# Fitting a nanobody to a bacterial TUDOR domain

How does a binder grip a surface of lysines, small polar side chains and exposed backbone, all of which are comfortable in water? That is the problem posed by this site on the hypervirulence associated protein TUDOR domain-containing protein from Alphaproteobacteria.

Target sequence: MRREFEHGDAVSWDTSQGKTEGRVVRKQTSQTKIKGHIVKASAENPQYIVESDKSGKRAAHKPEELRKV

Starting nanobody: DVQLVESGGGLVQPGGSLRLSCAASGFTLSIYRMGWFRQAPGKEREFIGAIDSGDGETWYAYSEKGRFTISRDNSKNTLYLQMNSLRPEDTAVYYCAADTSPDIDSDKWNYWGQGTLVTVSS

In silico complex, binder last:
Amino acid sequence: MRREFEHGDAVSWDTSQGKTEGRVVRKQTSQTKIKGHIVKASAENPQYIVESDKSGKRAAHKPEELRKV
Amino acid sequence: DVQLVESGGGLVQPGGSLRLSCAASGFTLSIYRMGWFRQAPGKEREFIGAIDSGDGETWYAYSEKGRFTISRDNSKNTLYLQMNSLRPEDTAVYYCAADTSPDIDSDKWNYWGQGTLVTVSS
């Protein structure tokens, strides 16, 4: 059973500067772009777009990379 | 050298509007993620919103109530923050920032302007 999240869920994840916290923006099931980089998401391999509370920056993460706070 | 220079701040009455500018030099603004922040006296710096590289998708702090709009003019290499319905609590120094790092997972911004003061008072 894979983890599922909803818009607005408080989550944490790892960054190059350590763990940070933020909110789930949406579930991504198709290719998109973040920070000029292509995020290869699909229905079979979805990712979540998250937004840092500290920096406001958005990132894409696989479900297993996120934890509810 | 990379520089960001904010302008357009000043004294405005409650309910008023201002458009802030952030002139970039030393790089092409549209190839990096750009953001606006503010810092009120005695408070921590606060994220307002950002515009992504490429397509220019914008997003705003979770608490933002739709009074601010971010845009850019690539021909002038300038980022804008349109602020409407201003309130005394919007009084702060406003900063623009650029994220030029290739690290997609970085939670920090690389370059900052010196700030422009906005005072909202009757």

Every structure and outcome here reflects a computer prediction, not an experiment. Numbering runs sequentially along each chain rather than by an antibody scheme, and residues are the nanobody's unless marked as the target's. Mutations are made on the working design, the best so far.

## CDR2 and the first half of CDR3

What happens with S53->Y and W59->K? S53 has no steady partner, while W59 lies against target E51 and R58 and hydrogen-bonds to the backbone of target G56.

Result: The design scores below the start and cannot be placed reliably. Losing the broad aromatic ring may matter, but the mutations are not tested separately.

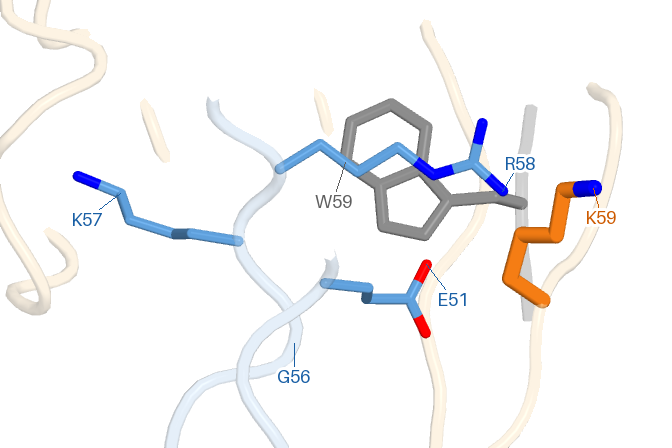
W59->K near target E51, G56, K57 and R58, with the old side chain gray, the new one orange and target residues blue. The close-ups each come from a single predicted structure, whose polar contacts are dashed; some don't hold up in repeat predictions, and the text doesn't count them.

How does S101->P fare, given that the serine's backbone hydrogen-bonds to target K35?

Result: It ranks worse, and its position on the target is uncertain. Proline restricts the backbone and lacks an amide hydrogen, which could disturb this bond.

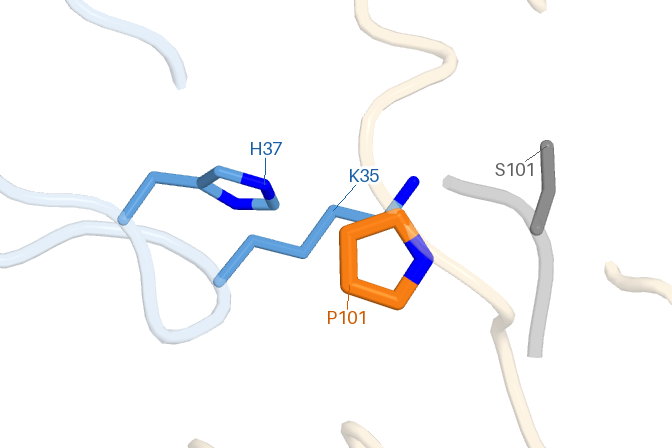
S101->P, laid onto the earlier design's pose, near target K35 and H37.

What does D103->S do? The aspartate hydrogen-bonds to target S16 and, through its backbone, to target K35.

Result: Computed binding goes down, with no dependable structure. Serine may be a poor substitute for aspartate's reach and charge.

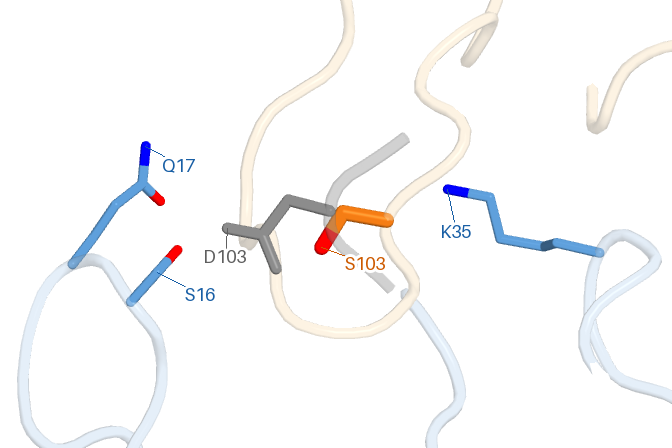
D103->S beside target S16, Q17 and K35.

What about D99->E with P102->W? D99 forms salt bridges with target K35 and K57, while P102 grazes target K35 and H37.

Result: The pair is predicted to be deleterious, so the start remains the working design. The new contacts are uncertain, though either larger side chain might crowd the loop.

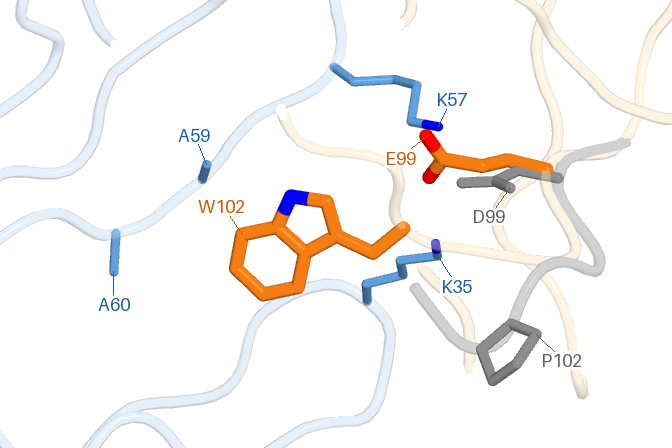
D99->E and P102->W, laid onto the earlier design's pose, near target K35, K57, A59 and A60.

## Around target K57 and R58

What follows from K108->E? The lysine rests against target Q17, and its backbone hydrogen-bonds to target K57.

Result: This scores above the start and becomes the working design. E108 keeps these contacts, while W59 trades target E51 for K57 and I104 loses its packing with target K35. No new salt bridge appears, so the gain may reflect a better overall charge match with this basic site.

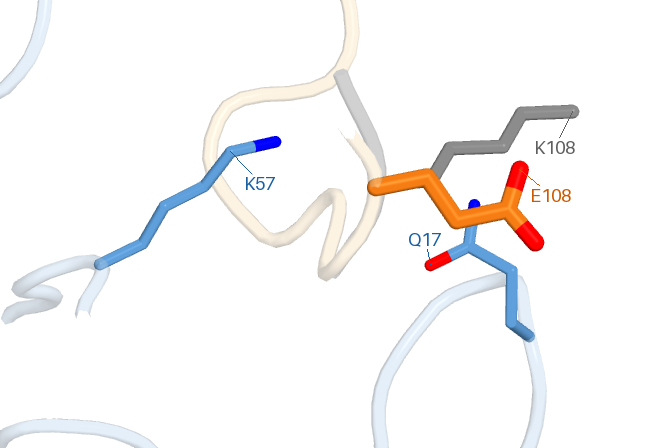
K108->E beside target Q17 and K57.

How do R33->D and W59->Q fare together? R33 touches target K35 and bonds to the backbone of target R58. W59 lies against target K57 and R58 and bonds to target G56.

Result: The design ranks worse. D33 gains a salt bridge with target K35, and Q59 retains target G56 and R58, but D52, S101 and D103 lose their hydrogen bonds to target K35. That loss may outweigh the new charge pair.

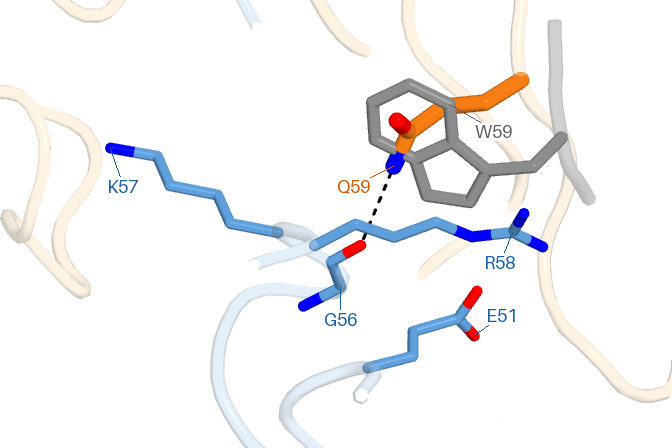
W59->Q among target E51, G56, K57 and R58.

What comes of S101->N with E108->D? The old residues' backbones bond to target K35 and K57 respectively, and E108 also touches target Q17.

Result: Computed binding goes down sharply, and no clear arrangement emerges. Both substitutions are chemically modest, but either might shift the backbone that makes these bonds.

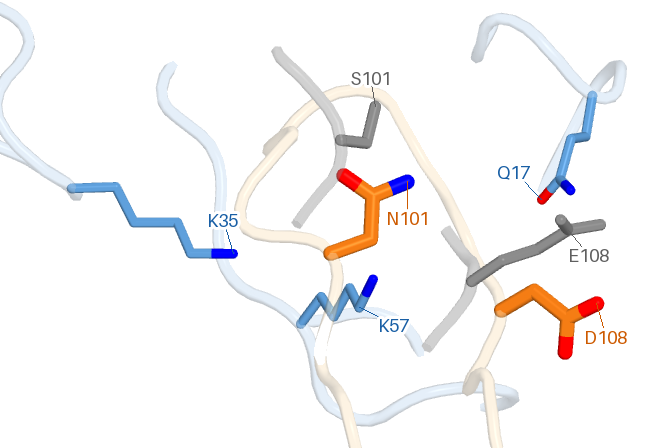
S101->N and E108->D near target Q17, K35 and K57.

## The target's T15–Q17 loop

What is the effect of D55->E with D107->H? D55 has no regular contact. D107 sits against target T15 and T20 and hydrogen-bonds to target Q17, T20, S52 and S55.

Result: This scores far below the working design and has no reliable placement. A carboxylate suits a cluster of hydroxyls, so its loss is the likelier cause, although that is not isolated.

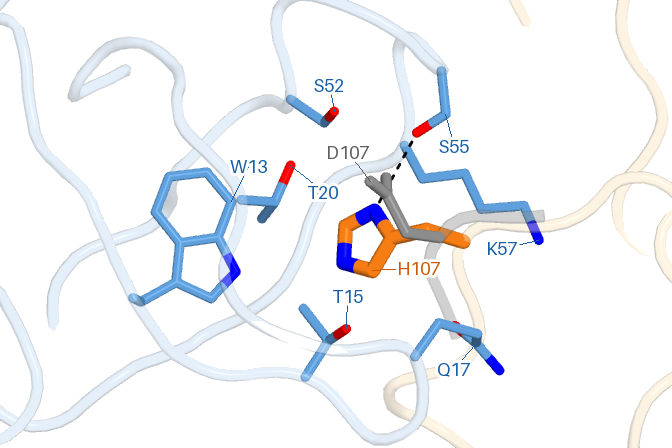
D107->H among target T15, Q17, T20, S52 and S55.

How about S101->R with D105->S? S101 makes its backbone bond to target K35, whereas D105 only brushes target D14, T15, S16, A59 and H61.

Result: The pair ranks far worse, with the interface unresolved. Both mutations make the loop less negative, plausibly a drawback near the target's lysines.

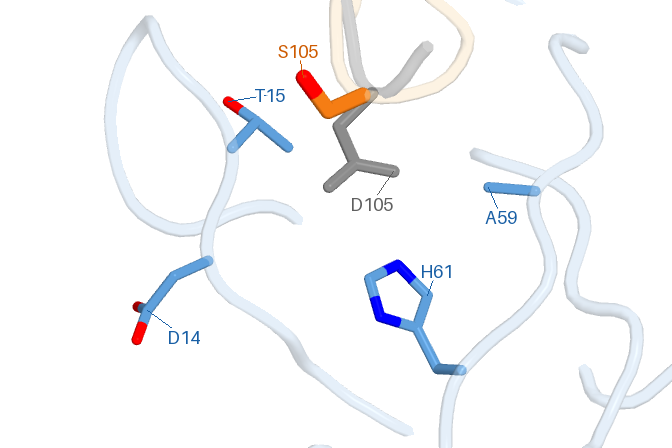
D105->S near target D14, T15, A59 and H61.

What do D103->Q and D105->Q bring? They replace the aspartate bonded to target S16 and K35 and the one skimming target D14 to S16.

Result: They are predicted to be strongly deleterious, and the model cannot settle on a complex. The longer, neutral amides may upset both geometry and charge.

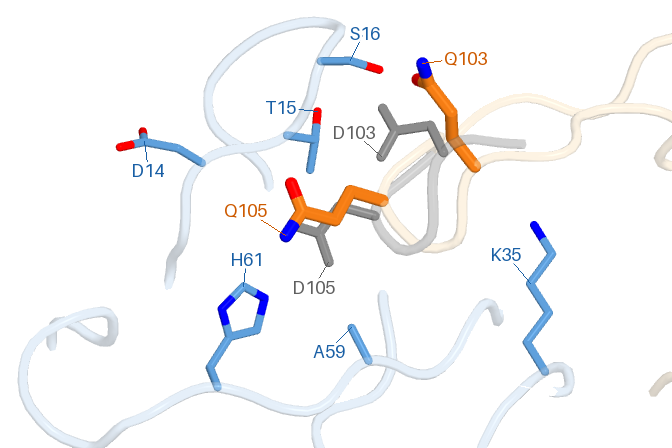
D103->Q and D105->Q near target D14, T15, S16 and K35.

What does D105->T do alone, at this point of light contact with the target loop?

Result: It is predicted to be neutral and is not kept. T105 hydrogen-bonds to the backbone of target S16 through both its side chain and its backbone, perhaps only offsetting the lost charge.

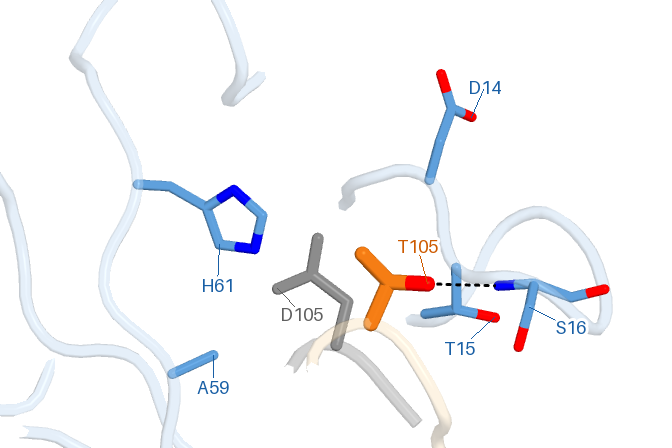
D105->T near target D14, T15, S16, A59 and H61.

How does D103->Y combine with D107->T? D103 bonds to target S16 and K35, and D107 to target Q17, T20, S52 and S55.

Result: Computed binding drops steeply, leaving no trustworthy view of the contacts. Removing these hydrogen-bonding carboxylates is a likely reason, though each one's share is unknown.

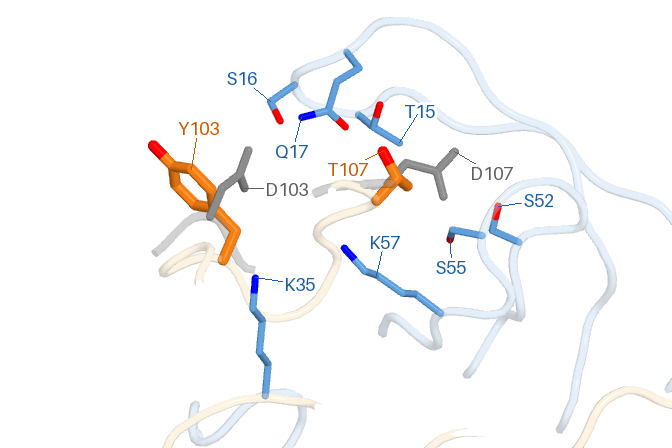
D103->Y and D107->T, laid onto the earlier design's pose, near target S16, Q17, K35, S52 and S55.

## The target's K35–H37 stretch and its neighbors

What happens with R33->E and D105->T? R33 touches target K35 and bonds to the backbone of target R58, while D105 skims target D14 to S16.

Result: The design ranks better, and both mutations join E108 in the working design. E33 still touches target K35 and forms a salt bridge with target K57. T105 meets target T15 and bonds to the backbone of target S16, while W59 loses contact with target K57. Since D105->T alone is neutral, the gain probably depends on E33, which appears to reach a lysine that the shorter D33 does not.

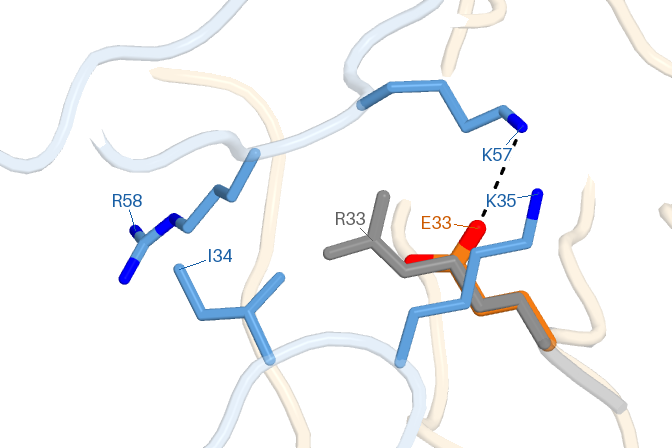
R33->E among target I34, K35, K57 and R58.

What comes of S53->V with P102->D? S53 now lightly contacts target K35 and G36, and P102 just reaches target H37.

Result: Computed binding goes up, and both mutations are carried forward. D102 hydrogen-bonds to target H37 through backbone and side chain, while V53 has no lasting partner. Elsewhere, Y32 gains contact with target K35, and Y62 touches and bonds to target H7. The bonds from D102 offer a plausible explanation, but V53 may contribute indirectly.

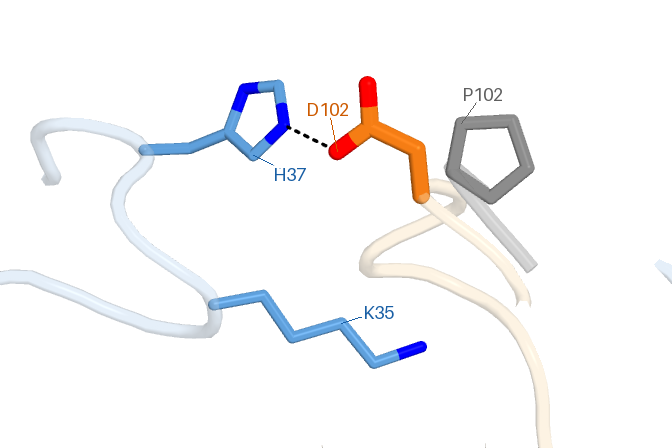
P102->D beside target K35 and H37.

How do D52->G and D107->S fare? D52 bonds to the backbone of target K35. D107 holds the hydroxyls of target T20, S52 and S55 and now also pairs with target K54.

Result: They score far below the working design. G52 makes no steady contact. S107 still meets target T15, Q17 and S55, but loses target T20, S52 and K54. The recent Y32 and Y62 contacts also vanish, and a new bond from S101 to target K35 apparently cannot compensate.

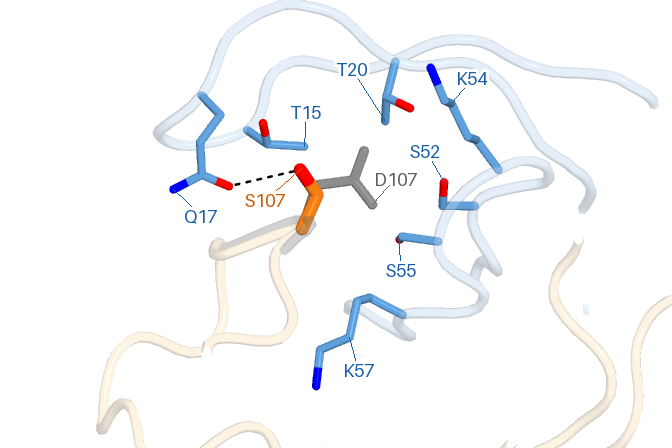
D107->S among target T15, Q17, T20, S52, K54 and S55.

What does Y32->F change, where the tyrosine leans on target K35?

Result: The design ranks about the same, and Y32 stays. F32 keeps the contact, suggesting that the ring suffices without its hydroxyl, although Y62 loses its bond to target H7.

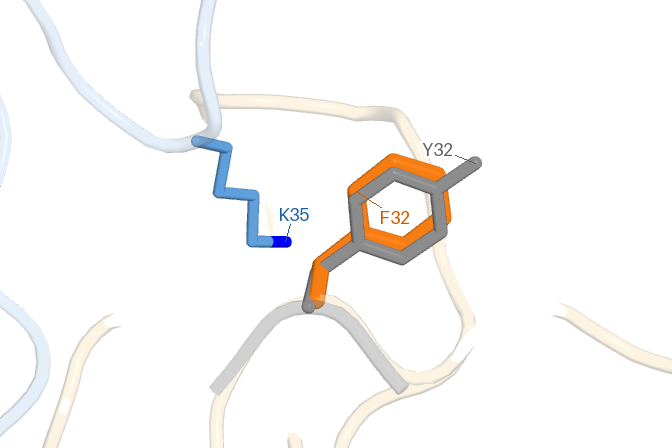
Y32->F beside target K35.

## The whole interface

The best design carries R33->E, S53->V, P102->D, D105->T and K108->E. It ranks far better than the start, and its interface is predicted with confidence.

Final sequence: DVQLVESGGGLVQPGGSLRLSCAASGFTLSIYEMGWFRQAPGKEREFIGAIDVGDGETWYAYSEKGRFTISRDNSKNTLYLQMNSLRPEDTAVYYCAADTSDDITSDEWNYWGQGTLVTVSS

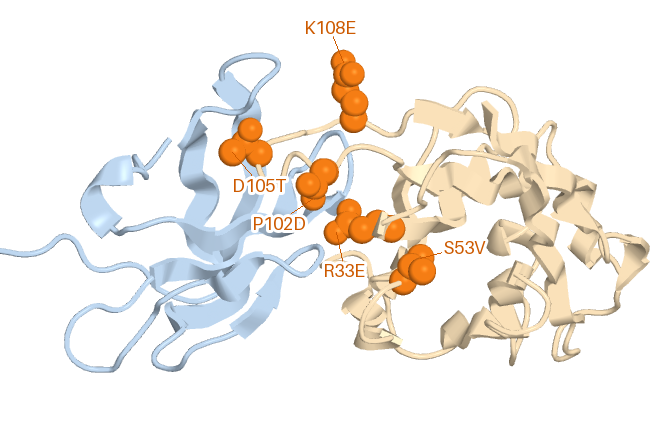
The final complex, with the target pale blue, the nanobody pale orange and side chains that differ from the start as orange spheres.

The predictions favor an acidic binder with precisely placed carboxylates. D99 and E33 pair with the target's lysines, and D107 sits among the hydroxyls of target T20, S52 and S55. D103 bonds to target S16, D102 to target H37 and D52 to the backbone of target K35. Glutamate is preferred to lysine at 108, even without a salt bridge.

Around these charges, Y32, F47, W59, I104 and W109 supply nonpolar packing, while the small S101 offers its backbone to target K35. Position 32 tolerates phenylalanine, and 105 takes threonine or aspartate.

The predictions disfavor designs that replace W59, S101, D103 or D107, although much of that evidence comes from paired mutations. They also caution against treating aspartate and glutamate as interchangeable, or gaining a salt bridge at the expense of the hydrogen bonds around target K35.